The target, a bacterial CRM domain-containing protein: MTGKERAVFRKQANTLTPIFQIGKGDISDNMVEAVDAALEKRELIKLSVLETAGLSARDAAEMLSAATGSEVIQCIGRKFVLYRKREED

The starting nanobody: QVQLVESGGGLVQAGGSLRLSCAASRYTGQPLNVAWFRRAPGKEREFVAAIRWVLGSTYYADSVKGRFTISRDHAKNTVSLQMNSLRPEDTAVYYCAISKRARGVLLEEYYDYWGQGTRVTVSA

Here is the predicted structure of the unmutated complex.
């Protein structure tokens, strides 16, 4: 993705509310499937990493982006944003 | 452009072992799910085993659980299926498949790239 495209998504990301929380269980197969489904529906989603998590927000973002084939748009504090363009018919 | 090539098939006696390998050429990026499916003569293609590339979680059909082991090699970008205690009912063409989606790990419609298959024949 281009730097211009990334800048647009970062602006949109600022208004997102987290829809997933990563805690003590870290990243499970069920979470990977749920995040995949959310990316397909919304393309751009925010997640939060709870203080009880065993992973840093950066590590969680990198693992989930790799596991879902998505891109990390933003990682600030304990929150991160993933993007994946929807599959076309 | 993307091509999956299976190898390691052949003829083996019941109780024997075979190791299948799957290699991708010109595949960019990381796969999400990699699986083996098989089609026996006169039957529909069925799920055998899968592995999540990043997490390493493995999945097996009940009919092969405890006998087959799927594994991945990150350095070679290959996936292998170790088949032990083979039975005549394991006779099939085995297909390697790669998914660009994390969902539907057991479901063939979620797999985007397929090999041509390698034949495994298990004689009594």
């Amino acid at each position: 993705m281009t730097g211009k495209e990334r800048a647009v998504f970062r602006k949109q990301a600022n208004t997102l509310t987290p829809i997933f929380q990563i805690g003590k269980g870290d990243i499970s197969d069920n979470m990977v499937e749920a995040v995949d489904a959310a990316l397909e529906k919304r393309e751009l989603i925010k997640l939060s990493v709870l203080e009880t998590a065993g992973l840093s927000a950066r590590d969680a973002a990198e693992m989930l982006s790799a596991a879902t084939g998505s891109e990390v748009i933003q990682c600030i504090g304990r929150k991160f944003v993933l993007y994946r363009k929807r599959e076309e018919d | 452009q993307v091509q999956l090539v299976e190898s390691g098939g052949g003829l083996v006696q019941a109780g024997g072992s075979l190791r299948l390998s799957c290699a991708a050429s010109r595949y960019t990026g990381q796969p999400l799910n990699v699986a083996w499916f098989r089609r026996a003569p006169g039957k529909e293609r069925e799920f055998v085993a899968a592995i999540r590339w990043v997490l390493g979680s493995t999945y097996y059909a009940d009919s092969v659980k405890g006998r087959f082991t799927i594994s991945r090699d990150h350095a070679k970008n290959t996936v292998s299926l170790q088949m032990n205690s083979l039975r005549p009912e394991d006779t099939a063409v085995y297909y390697c498949a790669i998914s660009k989606r994390a969902r539907g790990v057991l479901l063939e419609e979620y797999y985007d790239y397929w090999g041509q298959g390698t034949r495994v024949t298990v004689s009594a």

The site is largely helical, with an acidic stretch (Asp29, Glu33, Asp36, Glu40), a patch of small residues (Ala66 to Gly69) and a loop bearing Glu87. Numbering is sequential along each chain and follows no antibody scheme. All structures and effects are computed, with no experimental confirmation. Each trial alters the template, the best design so far.

## Trial 1: R101K

In the binder's CDR3, Arg101 lies against target Glu87 and forms a salt bridge with it. Can lysine do the same job?

Result: The predicted effect is negative. Lysine keeps the salt bridge but loses the packing, suggesting that charge is only part of arginine's contribution.

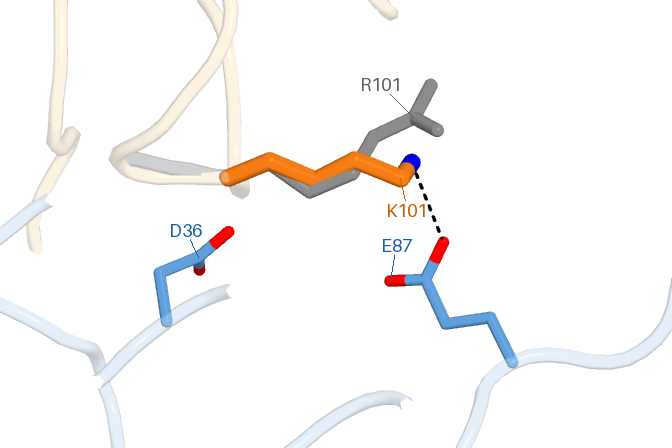
R101K near target Asp36 and Glu87, with the old side chain gray, the new one orange and target residues blue. Here and below, any dashes link polar atoms that lie close in one sampled model; the text goes by what most predictions agree on, which may be fewer bonds.

## Trial 2: R52Y and R103K

Binder Arg52, in CDR2, forms salt bridges with target Asp29 and Glu33, while CDR3's Arg103 pairs with target Asp36. What happens with tyrosine and lysine?

Result: The variant is far inferior by the score, and the model cannot place it reliably. Removing Arg52's charge is a plausible cause, though neither swap is isolated.

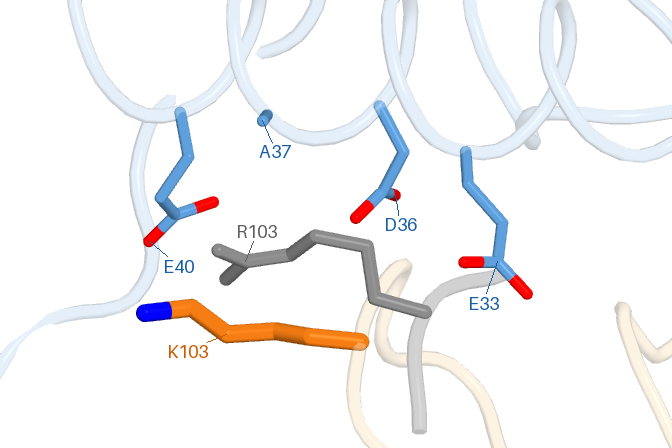
R103K overlaid on the template's pose, near target Glu33 and Asp36.

## Trial 3: L32N

Leu32, in CDR1, rests against target Thr68 and Gly69. How does polar asparagine fare there?

Result: The swap is predicted to diminish binding. Asparagine hydrogen-bonds to the backbone of target Ala67, but that apparently does not repay the lost leucine packing. Contacts also shift in CDR2 and CDR3.

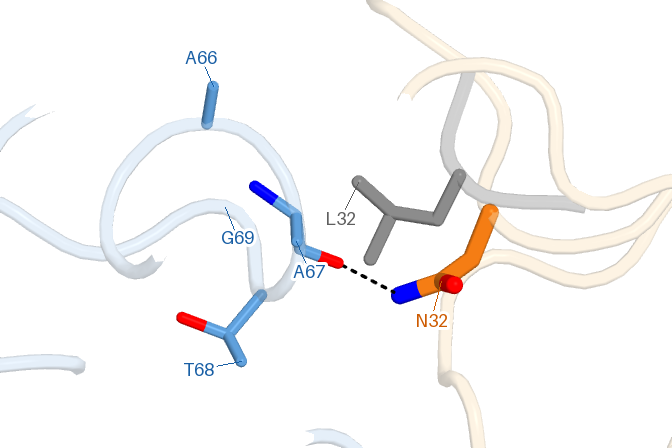
L32N beside target residues Ala66 to Gly69.

## Trial 4: S57Q and Y59K

CDR2's Ser57 and Tyr59 both hydrogen-bond to target Asp29. Do glutamine and lysine suit that acid?

Result: By the model, this variant is less likely to bind, and its placement is uncertain. Both newcomers can donate hydrogen bonds, so the original geometry may be what matters.

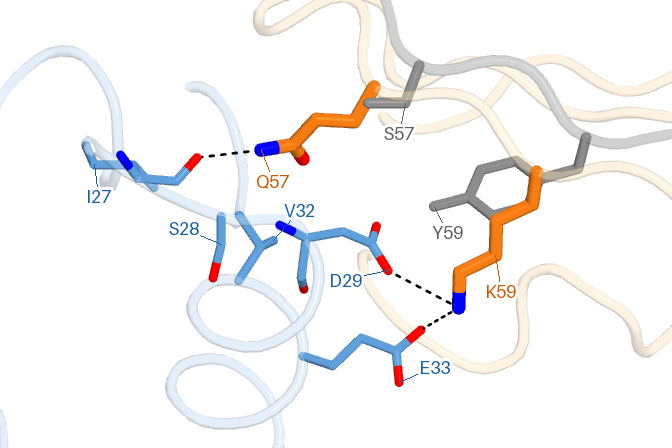
S57Q and Y59K around target Ser28, Asp29 and Glu33.

## Trial 5: L32Y

What if binder Leu32, which touches target Thr68 and Gly69, becomes an aromatic tyrosine?

Result: The swap is predicted to be deleterious, with no dependable docking arrangement. Together with the asparagine result, this hints that the patch prefers a moderately sized, nonpolar partner.

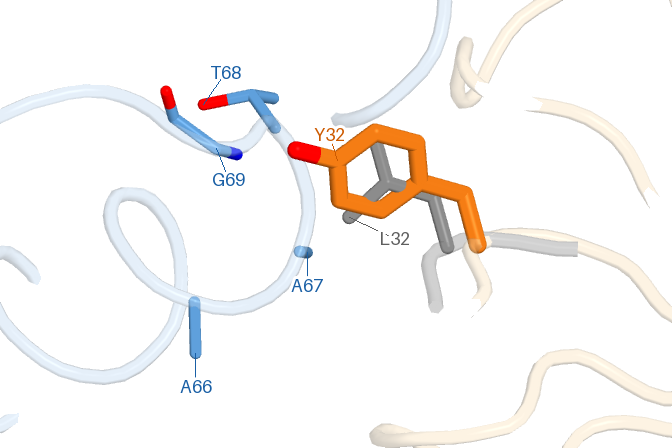
L32Y beside target residues Ala66 to Gly69.

## Trial 6: V54A and R103Y

CDR2's Val54 covers target Ala66 and Ala67, and binder Arg103 lies along target Glu33, Asp36 and Ala37. What comes of shrinking one and making the other aromatic?

Result: The predicted effect is strongly negative, and no convincing complex emerges. Lost hydrophobic contact or an awkward ring could be responsible.

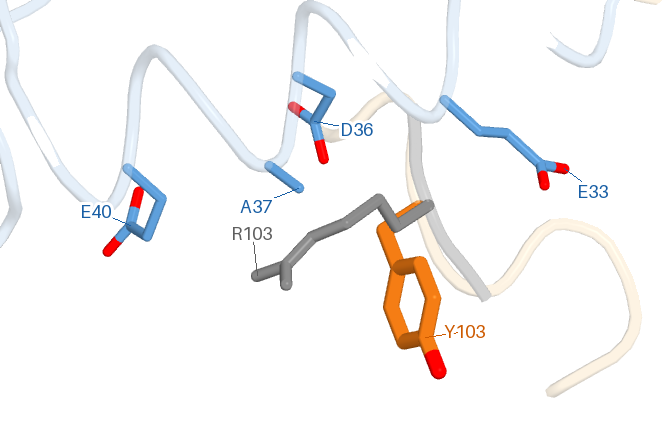
R103Y near target Glu33, Asp36, Ala37 and Glu40.

## Trial 7: R103T

Binder Arg103 contacts target Glu33 and Ala37 and makes a salt bridge with Asp36. What does a short, uncharged threonine do instead?

Result: The swap is predicted to boost binding and enters the template. Threonine only grazes target Glu33 and Asp36, but binder Arg101 now settles against target Asp36 and Glu40, taking over the Asp36 salt bridge. The smaller residue probably makes room for it.

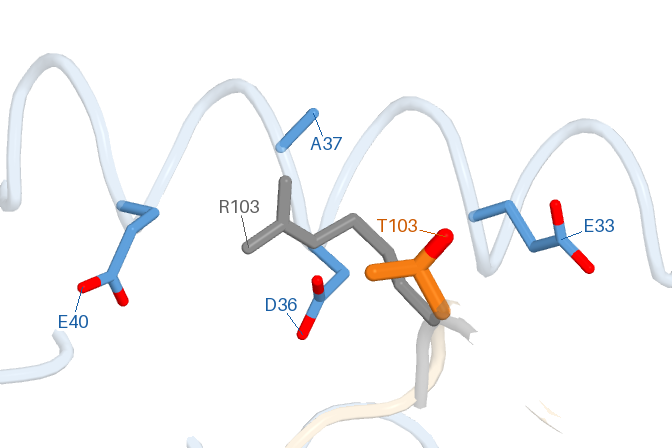
R103T near target Glu33, Asp36, Ala37 and Glu40.

## Trial 8: Y59R and R101H

Binder Tyr59 hydrogen-bonds to target Asp29, and binder Arg101 now bridges target Asp36 and Glu40. Can arginine and histidine fill these roles?

Result: This design is much less likely to bind, by the model, which finds no trustworthy orientation. Histidine, shorter and mostly uncharged, may fail to span the two acids, though Y59R could also contribute.

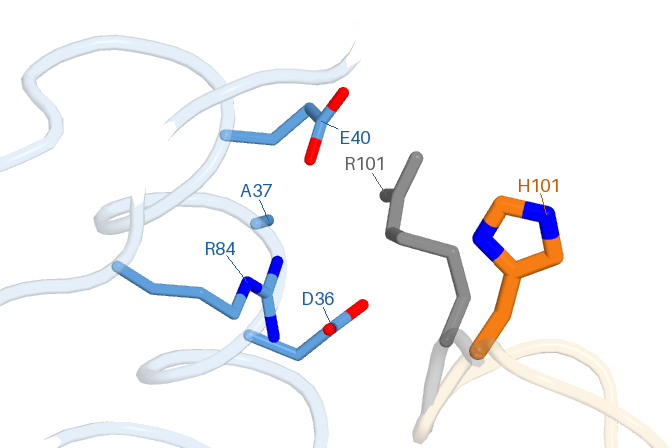
R101H near target Asp36, Glu40 and Arg84.

## Trial 9: A102Y

CDR3's Ala102 sits against target Asp36 and makes a backbone hydrogen bond to it. How does a much larger side chain fare?

Result: It is inferior by the score. Tyrosine lies along the helix and hydrogen-bonds to target Asp29, but the backbone bond disappears, and binder Leu55 and Arg101 lose packing. The ring seems to gain contacts at its neighbors' expense.

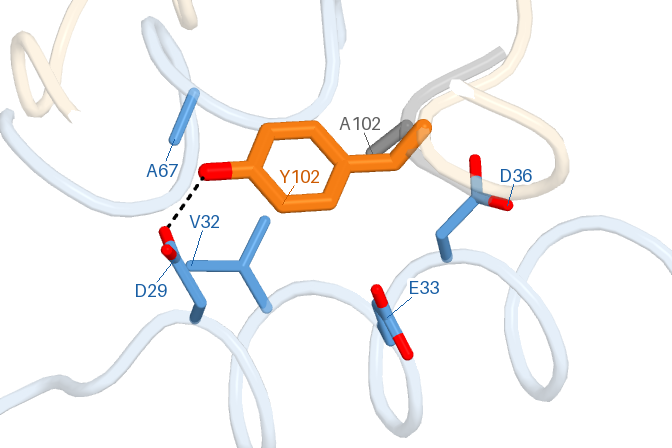
A102Y near target Asp29, Val32, Glu33 and Asp36.

## Trial 10: Y59R and R101K

Binder Tyr59 meets target Asp29, while binder Arg101 pairs with target Asp36 and Glu40. What if they become arginine and lysine, both positive?

Result: The pair is predicted to be strongly deleterious, leaving the binding geometry unresolved. Keeping a charge at 101 is evidently not enough in this combination.

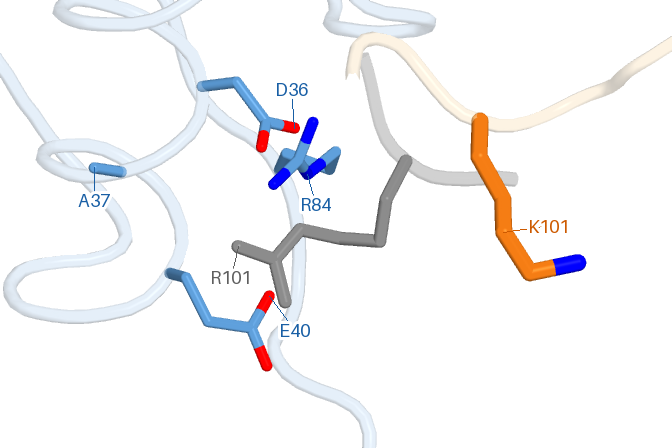
R101K near target Asp36, Glu40 and Arg84.

## Trial 11: S57N and R101W

Binder Ser57 hydrogen-bonds to target Asp29, and binder Arg101 engages target Asp36 and Glu40. How do asparagine and tryptophan compare?

Result: By the score they are far inferior, and the nanobody has no reliable placement. Tryptophan cannot form salt bridges, a likely cost, but the swap at 57 may matter too.

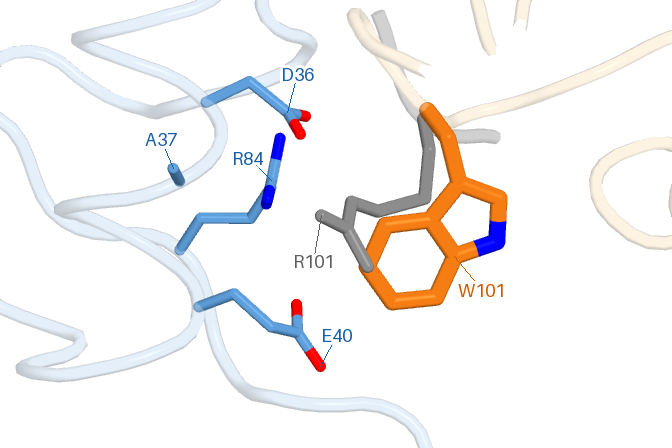
R101W overlaid on the template's pose, near target Asp36, Glu40 and Arg84.

## Trial 12: V105I and Y110E

Neither Val105 nor Tyr110, both in CDR3, holds a steady contact with the target. Do isoleucine and glutamate make a difference?

Result: The pair is predicted to be neutral, and the template stays. Binder Ile105 just brushes target Glu33, and binder Glu110 finds no lasting partner. Extra packing by binder Arg52 and Thr103 brings no clear advantage.

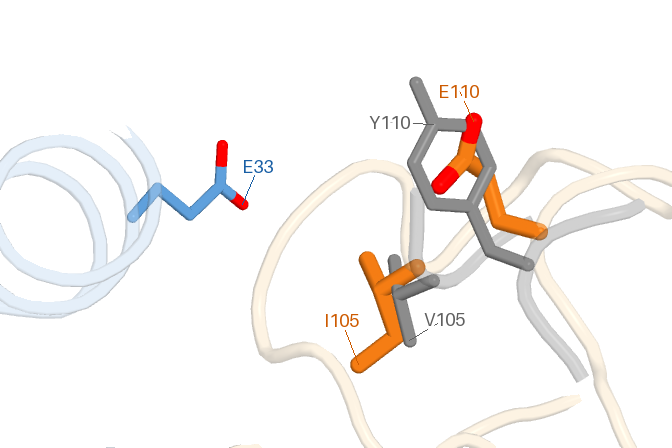
V105I and Y110E with target Glu33.

## Trial 13: K100R and L106P

In CDR3, Lys100 leans on target Glu87 in a salt bridge, while Leu106 has no persistent target contact. What do arginine and proline bring?

Result: The predicted effect is positive, and both swaps join the template. Arginine retains the salt bridge, proline stays clear of the target, and binder Thr103 gains a hydrogen bond to target Glu33. Proline might stiffen the loop, but either swap could account for the gain.

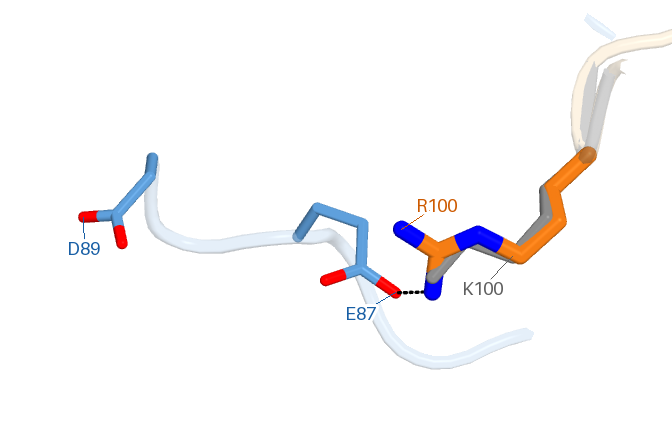
K100R near target Glu87 and Asp89.

## Trial 14: T103R and V105I

Binder Thr103 hydrogen-bonds to target Glu33 and touches Asp36, while binder Val105 skims that same glutamate. How do arginine and isoleucine fare in this loop?

Result: They are predicted to diminish binding. Binder Arg103 pairs with target Asp36 but approaches the target's positive Arg84, and binder Arg101 loses its own Asp36 bridge. Isoleucine's contact remains marginal.

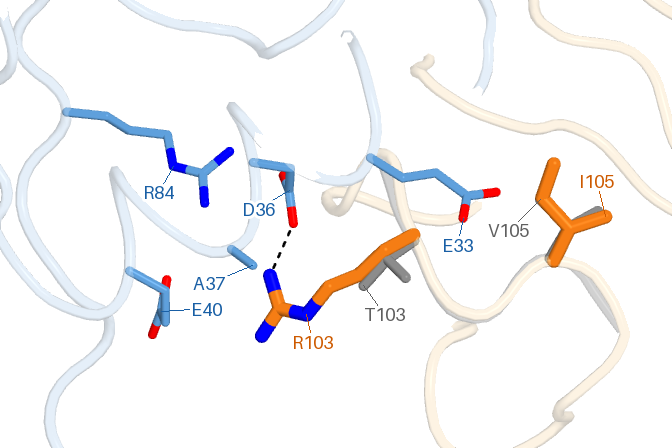
T103R and V105I near target Glu33, Asp36, Glu40 and Arg84.

## Trial 15: T103R

What if only binder Thr103, the partner of target Glu33 and Asp36, changes to arginine?

Result: This swap alone is predicted to be deleterious. Arg103 again claims target Asp36 near Arg84, and binder Arg101 shifts to target Glu87. The two binder arginines appear to compete for one acidic patch.

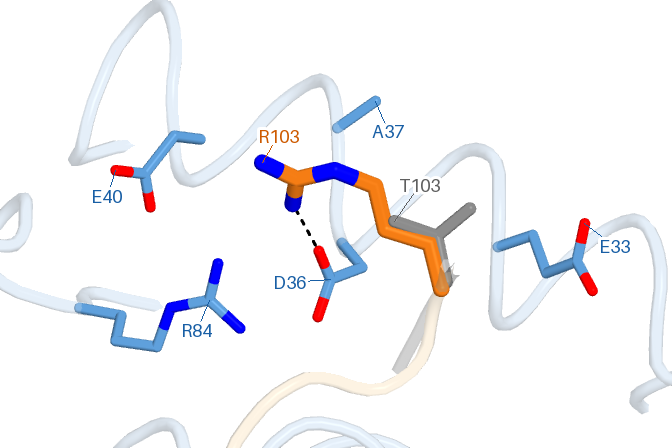
T103R near target Glu33, Asp36, Glu40 and Arg84.

## Trial 16: R100E and R101K

Binder Arg100 pairs with target Glu87, and binder Arg101 with target Asp36 and Glu40. What follows from reversing the first charge and using lysine for the second?

Result: Binding is far less likely, by the model, and no clear arrangement emerges. Glutamate may repel target Glu87, adding to any cost of lysine at 101.

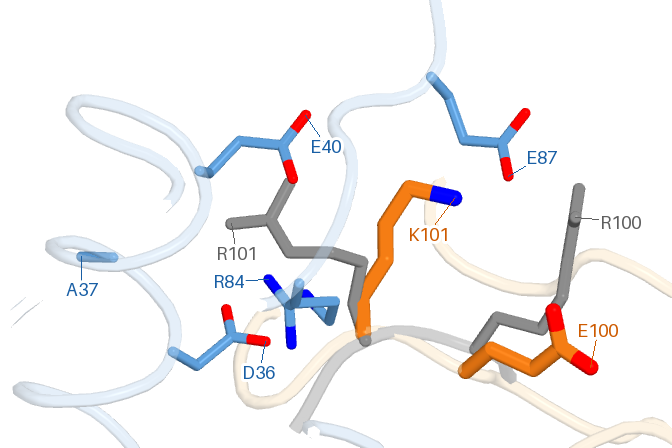
R100E and R101K overlaid on the template's pose, near target Asp36, Glu40 and Glu87.

## Trial 17: L32I and A102M

Binder Leu32 touches target Thr68, and binder Ala102 nestles against target Asp36. Do other hydrophobic shapes suit these spots?

Result: The predicted effect is sharply negative, without a credible complex to inspect. Methionine may disturb its neighbors, as tyrosine seems to at 102, though isoleucine's different branching could also contribute.

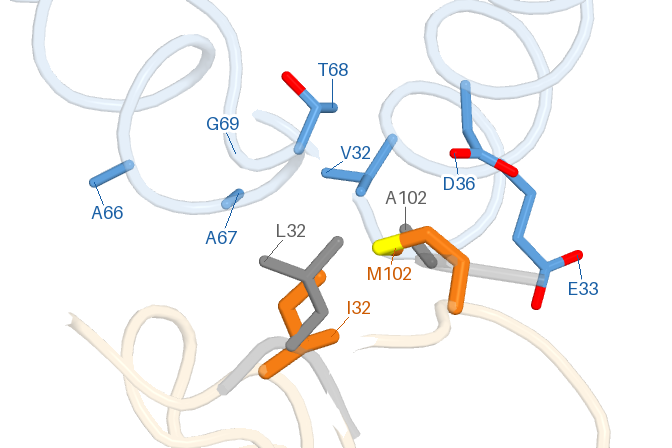
L32I and A102M near target Glu33, Asp36, Ala67 and Thr68.

## Trial 18: P31L and V105I

CDR1's Pro31 makes no consistent target contact, and binder Val105 only grazes target Glu33. What happens with leucine and isoleucine?

Result: The variant is superior by the score and becomes the template. Leucine lightly touches target Ala66 and isoleucine has no steady partner, but binder Gln30 now rests on target Ala66 and Gly69. Removing proline may let CDR1 settle closer, although the swaps are not separated.

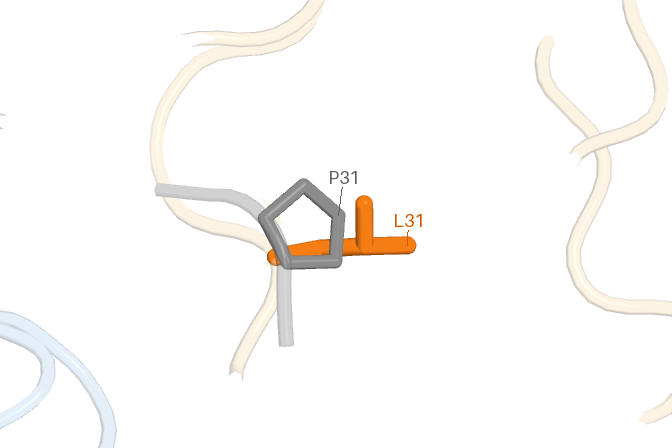
P31L, with no target residue close enough to be drawn.

## Trial 19: L31P and R100K

Binder Leu31 brushes target Ala66, and binder Arg100 lies against target Glu87 in a salt bridge. What if both return to their starting identities?

Result: The reversal is predicted to diminish binding. Lysine keeps the bridge without the packing, and binder Gln30 loses its contacts even though Ile105 remains. This suggests that position 31 shapes CDR1's fit, but either swap could carry the cost.

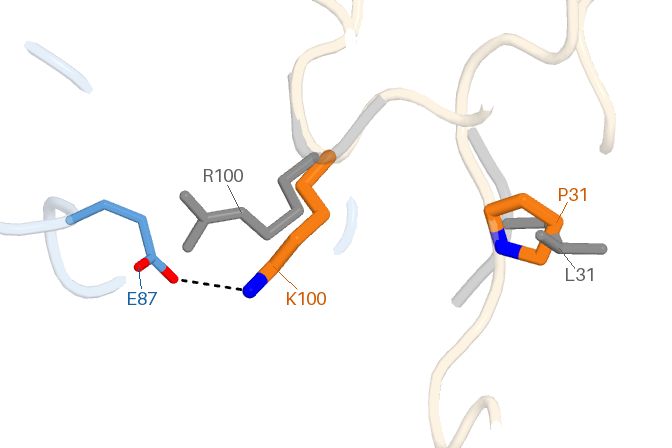
L31P and R100K with target Glu87.

## What this target wants

The best design comes from trial 18. It carries P31L, K100R, R103T, V105I and L106P, and is far superior to the start by the score, with a confidently predicted interface.

Its sequence: QVQLVESGGGLVQAGGSLRLSCAASRYTGQLLNVAWFRRAPGKEREFVAAIRWVLGSTYYADSVKGRFTISRDHAKNTVSLQMNSLRPEDTAVYYCAISRRATGIPLEEYYDYWGQGTRVTVSA

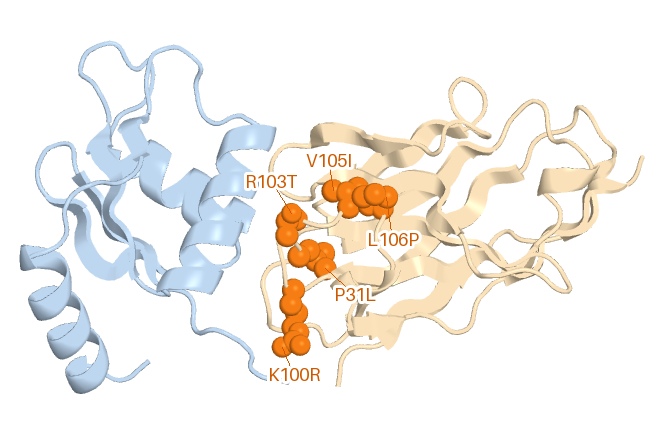
The final complex, with the target pale blue, the binder pale orange and side chains that differ from the start as orange spheres.

The predictions favor well-placed arginines facing the target's acids: binder Arg52 at Asp29 and Glu33, Arg101 at Asp36 and Glu40, and Arg100 at Glu87. Beside Arg101 they favor small residues, with Ala102 making a backbone hydrogen bond and Thr103 leaving room while bonding to target Glu33. Binder Ser57 and Tyr59 supply hydrogen bonds to target Asp29.

Modest hydrophobic side chains at binder positions 32, 54 and 55 cover the less polar surface, joined by Gln30 when leucine occupies 31. The model disfavors replacing Arg101, adding bulk at 102, putting a competing arginine at 103, or exchanging Leu32 for asparagine or tyrosine. On this surface, a new contact is worth judging by what it displaces.